Student: The target is an ATPase from Mycoplasmatota, or possibly one domain of it. Its site is a largely hydrophobic surface of strands and adjoining loops, and the binder is a nanobody.

Target sequence: MKQTHLKIITPSGIFLETDTDLVTLRTTEGYKGCQHGQTPFVASLVADKLFVGSDKSADQKVFDIYNGIVYVELDNTTIFTDKITEVNTKFRYSDLKSTPKS

Starting nanobody: EVQLLESGGGLVQPGGSLRLSCAASGFNFRELLDSWVRQAPGKGPEWVSAIIVRADITDYADSVKGRFTISRDNSKNTLYLQMNSLRAEDTAVYYCAKWAEDGGIVGYYRGQGTLVTVSS

Computed backbone of the complex, before any changes:
């Protein structure tokens, strides 16, 4: 239940500032989870989905992030990006792999 | 008024070196991220190097690791990029780009750029 303080920053200012249990994102080294208590690191982001909140969170939010740099500290996660947009908060895997009904 | 002024670009032979400078002036502010971004002809912008100012942690694009060094002189409010072992693919306009905070408000600042041409 420990949280990281997330700040997502764009050239227009702070896009999102919130506390969350987990941030999931894609780096040039693969997928990373950012959470409270991690050893500090910096990584470059690639274009992919960014999830705020774990899969267990009722408040999980999903974004398309197009680039950036993430800096993770003990209590803080800071993301600098040129472009991020919110995806519909109802992520439905079945919508992506729906089969026609007969 | 906040201004970033890049300098140090020019024409250099492959294998050569250049040092870029970015002088900041205007309202005093707390810097969050200092970076160099380059844009080659016909390509999108690429983060070359960044420094997380509070932690003094640096990050580099794979294409420049071991050849480029980002540094900062706080007494002069100047950001540097030392570029060694230059290659033709390093030809680009190089921009100093910074995120900084003034009074709790985060701003983004980018200079006009300095051209680096690596050619025989």

How should I read the outcomes?

Tutor: The structures and every effect on binding are computed, reflecting how a structure prediction model judges the interface rather than any measurement. Each design is compared with the reference, meaning the best design so far.

Student: The binder's L32, in CDR1, rests against target F80. What does L32D do?

Tutor: Computed binding goes down sharply. The nanobody has no reliable placement, so new contacts cannot be read. Aspartate probably pays to shed water beside an aromatic ring that offers its charge no partner.

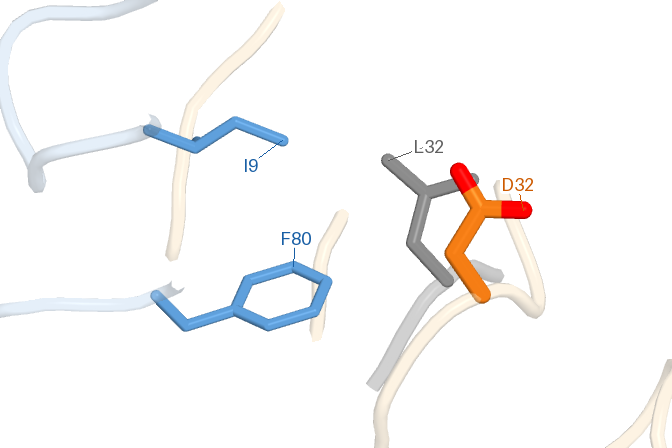
L32D laid onto the reference pose near target I9 and F80, with the old side chain gray, the new one orange and target residues blue. Here and below, any dashes link polar atoms that lie close in one sampled model; the description keeps to bonds found in a majority of the models.

Student: In CDR3, Y108 lies against target P11. How about Y108I?

Tutor: It is predicted to bind far worse, and its pose is uncertain. Proline rings often stack on aromatic faces, which a branched isoleucine may be unable to imitate.

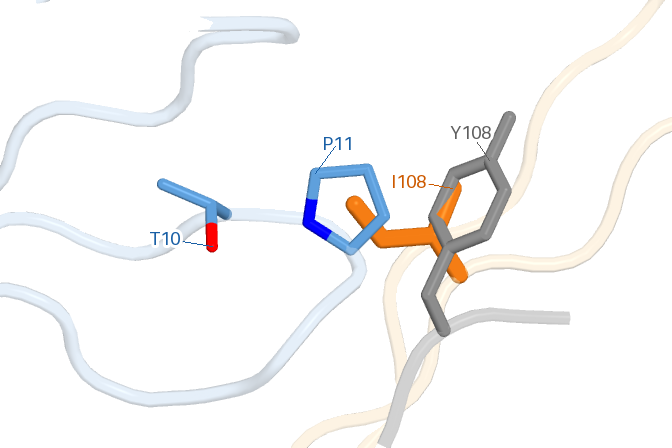
Y108I with target T10 and P11.

Student: Back in CDR1, L33 also touches target F80. What happens with L33Y?

Tutor: The modelled interaction gets much weaker, with no dependable arrangement to inspect. Tyrosine could pair with phenylalanine in principle, but its bulk or hydroxyl may fit poorly here.

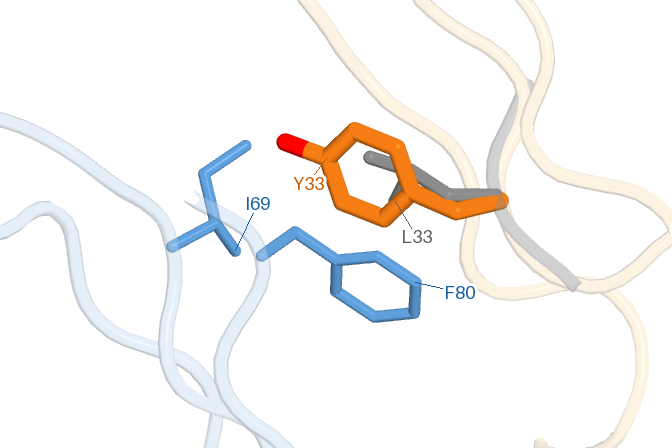
L33Y overlaid on the reference pose beside target I69 and F80.

Student: And L33I, replacing that leucine against target F80 with its isomer?

Tutor: That is expected to hurt badly too, and the model cannot settle on a pose. Size and hydrophobicity hardly change, so I suspect shape: isoleucine branches closer to the backbone.

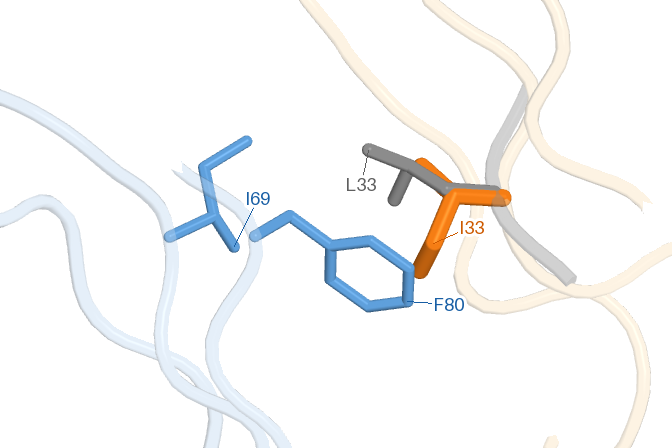
L33I placed on the reference pose near target I69 and F80.

Student: What about L33V at the same contact with target F80?

Tutor: Computed binding falls steeply, leaving no trustworthy contacts. Valine is shorter and also branches early, so it may not reach the ring as leucine does.

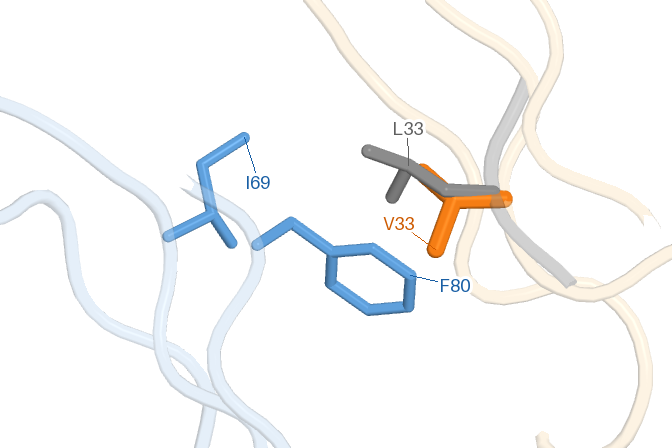
L33V superimposed on the reference pose with target I69 and F80.

Student: In CDR2, I57 sits against target V42 and Y71. How does I57K fare?

Tutor: This design is predicted to bind much worse and is not placed with confidence. A likely cause is putting a charged amine against a hydrophobic patch.

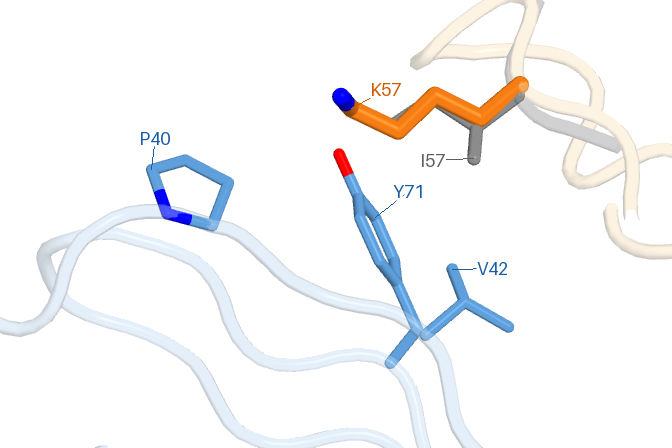
I57K laid onto the reference pose by target P40, V42 and Y71.

Student: Suppose the binder's L33, next to target F80, becomes a phenylalanine itself: L33F?

Tutor: The modelled interaction is far weaker, and the pose is unresolved. Since phenylalanine lacks a hydroxyl, that group alone is unlikely to explain the tyrosine result. Both rings may simply be the wrong shape.

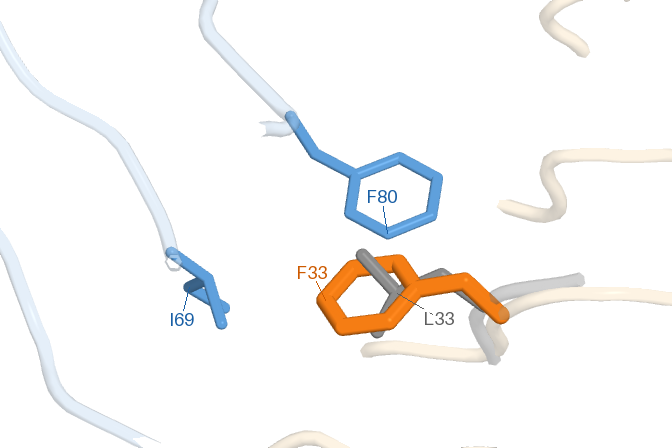
L33F overlaid on the reference pose with target I69 and F80.

Student: What if L33P replaces the leucine touching target F80?

Tutor: It is expected to hurt greatly, again without a reliable pose. Proline has little reach and may distort CDR1. Taken together, the substitutions here suggest a need for leucine's particular shape.

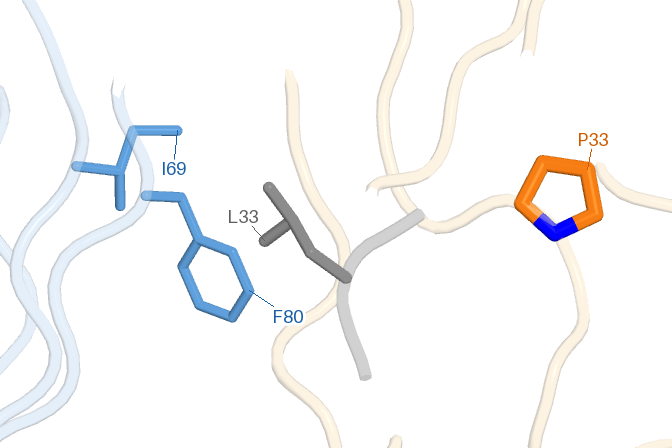
L33P set on the reference pose beside target I69 and F80.

Student: V106 in CDR3 contacts target I14. What does V106R give?

Tutor: Computed binding goes down a long way, and no convincing complex emerges. A long, charged arginine probably suits this nonpolar contact less well than a compact valine.

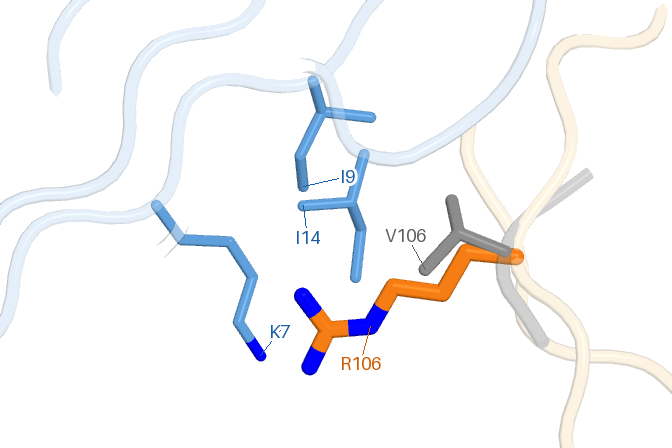
V106R laid onto the reference pose near target K7, I9 and I14.

Student: How about Y108D, at the binder tyrosine that meets target P11?

Tutor: It is predicted to bind far worse, with its placement in doubt. Aspartate and isoleucine differ greatly, yet both remove the aromatic ring, which makes that loss a plausible shared cause.

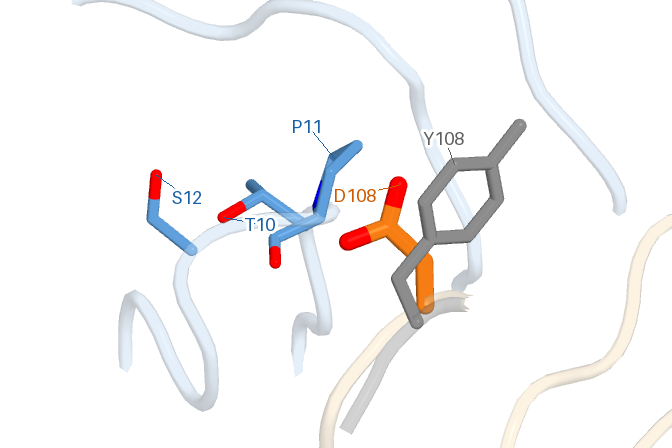
Y108D with target T10, P11 and S12.

Student: The reference is still the starting nanobody, with I57 against target V42 and Y71. What does I57M do?

Tutor: Computed binding goes up, and this design becomes the reference. M57 keeps both contacts and also reaches target P40 and F41, while the binder's D59 gains a contact with target A43. Methionine is hydrophobic but longer and more flexible than isoleucine, which probably lets it follow more of the surface without lysine's charge.

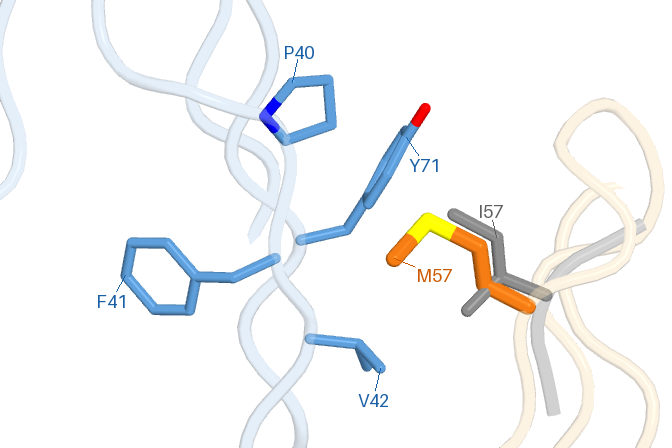
I57M with target P40, F41, V42 and Y71.

Student: With I57M carried forward, I52 in CDR2 also touches target V42 and Y71. What about I52V?

Tutor: The modelled interaction gets weaker, so I52 stays. V52 still meets both residues. Elsewhere, binder L33 gains target I69, and the framework's W47 loses target T81. Those shifts give no clear explanation, though the smaller valine may fill the same space less snugly.

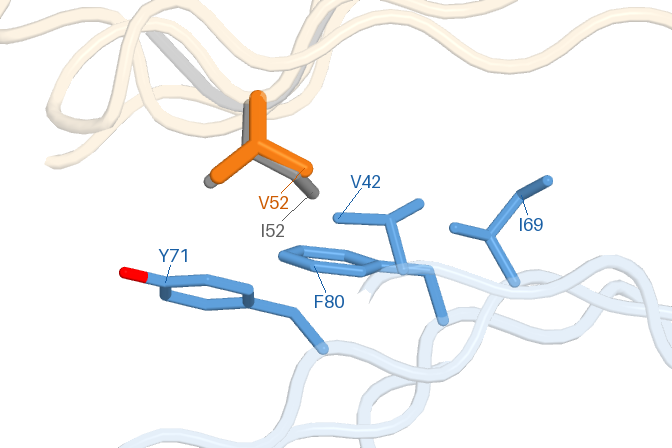
I52V among target V42, I69, Y71 and F80.

Student: In this reference, W99 of CDR3 lies against target P11 and F80. How does W99F turn out?

Tutor: It is predicted to bind better, making I57M+W99F the reference. F99 retains those partners and adds target I9 and T10, which tryptophan also touches in the starting design. The smaller ring may settle more easily between the target's loop and strand while preserving aromatic contact.

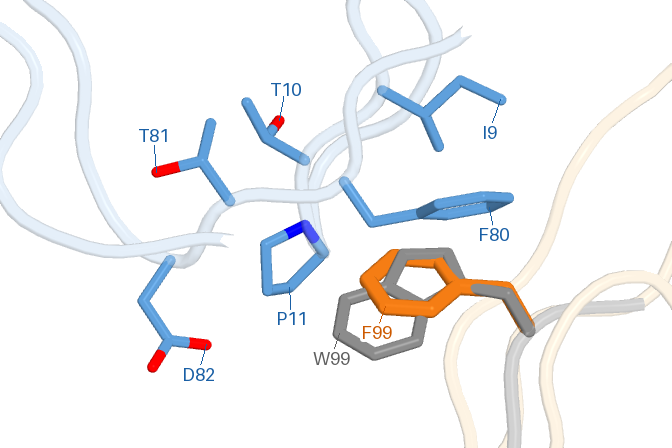
W99F with target I9, T10, P11, F80, T81 and D82.

Student: D102, also in CDR3, makes no consistent contact with the target. What happens with D102S?

Tutor: Computed binding drops sharply, so the mutation is not kept. S102 makes no consistent contact either, and binder D59 loses target A43. The contacts do not explain so large a drop. Aspartate might help hold the loop's shape, but that is conjecture.

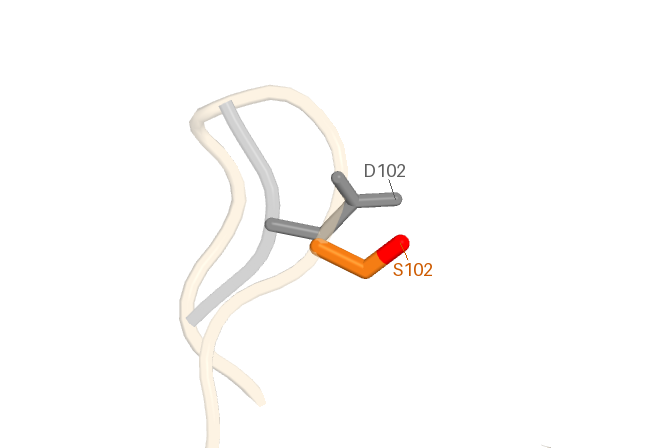
D102S with the old binder laid onto the new pose and no target residue close enough to draw.

Student: The binder's M57 now touches target F41, V42 and Y71. What does M57P do?

Tutor: The modelled interaction becomes much weaker, and methionine stays. P57 holds on to target V42 and Y71 but no longer reaches F41. Shorter reach is a likely cause, and proline may also strain the CDR2 backbone.

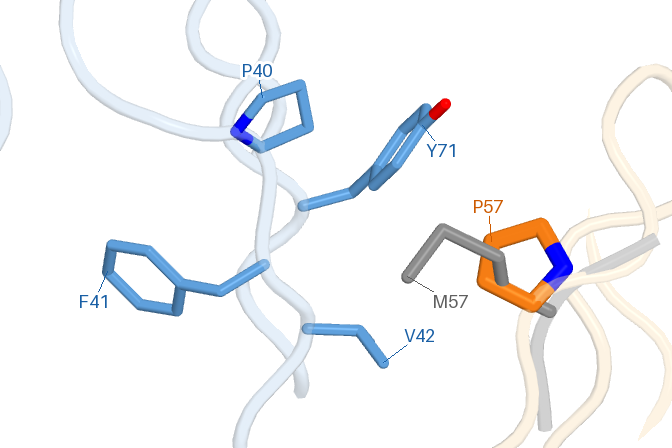
M57P with target P40, F41, V42 and Y71.

Student: F29 in CDR1 has no regular partner on the target. What about F29L?

Tutor: Computed binding is about the same, and the reference stands. L29 has no regular partner either, so the interface probably depends little on this ring. Binder D59 loses target A43 here too, which suggests that losing this contact does not by itself account for D102S.

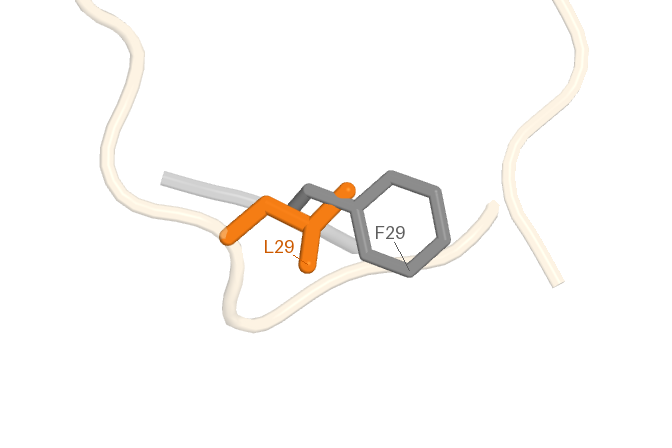
F29L, with no target residue near enough to be shown.

Student: Which design comes out best overall?

Tutor: I57M+W99F, which is predicted to bind far better than the start, with moderate confidence in its modelled interface.

Final nanobody: EVQLLESGGGLVQPGGSLRLSCAASGFNFRELLDSWVRQAPGKGPEWVSAIIVRADMTDYADSVKGRFTISRDNSKNTLYLQMNSLRAEDTAVYYCAKFAEDGGIVGYYRGQGTLVTVSS

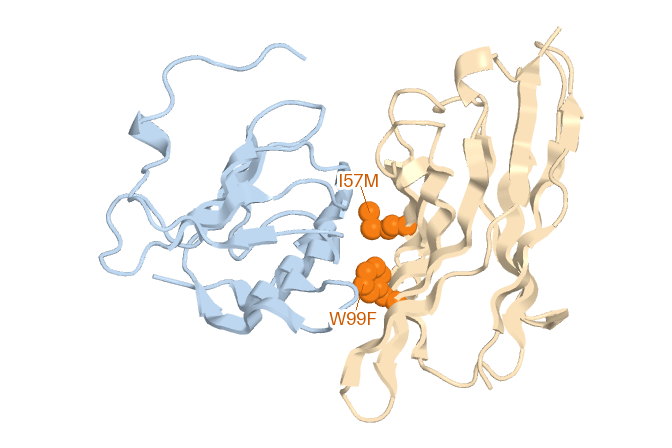
The whole final complex, with the target pale blue, the binder pale orange and the side chains changed by I57M+W99F as orange spheres.

Student: So what does this target want from a binder?

Tutor: The predictions favor closely fitted hydrophobic side chains. Against target F41, V42 and Y71, they prefer a long, flexible methionine at binder position 57, with isoleucine rather than valine beside it at 52. Around target F80, they favor the binder's leucines at 32 and 33 and phenylalanine at 99, which also reaches target I9, T10 and P11. The binder's aromatic Y108 covers target P11, and its compact V106 meets target I9 and I14.

Other modelled contacts are untested by mutation. Binder R54 forms a salt bridge with target E73, D59 hydrogen-bonds to target S44, A55 touches target Y71, and W47 lies against target N67, G68, I69 and D82.

The predictions argue against putting charge at binder positions 32, 57, 106 or 108, putting proline at 33 or 57, or removing the ring at 108. They also favor keeping L33, where even an isomer is expected to hurt badly, and D102, which appears to matter despite having no steady hold on the target.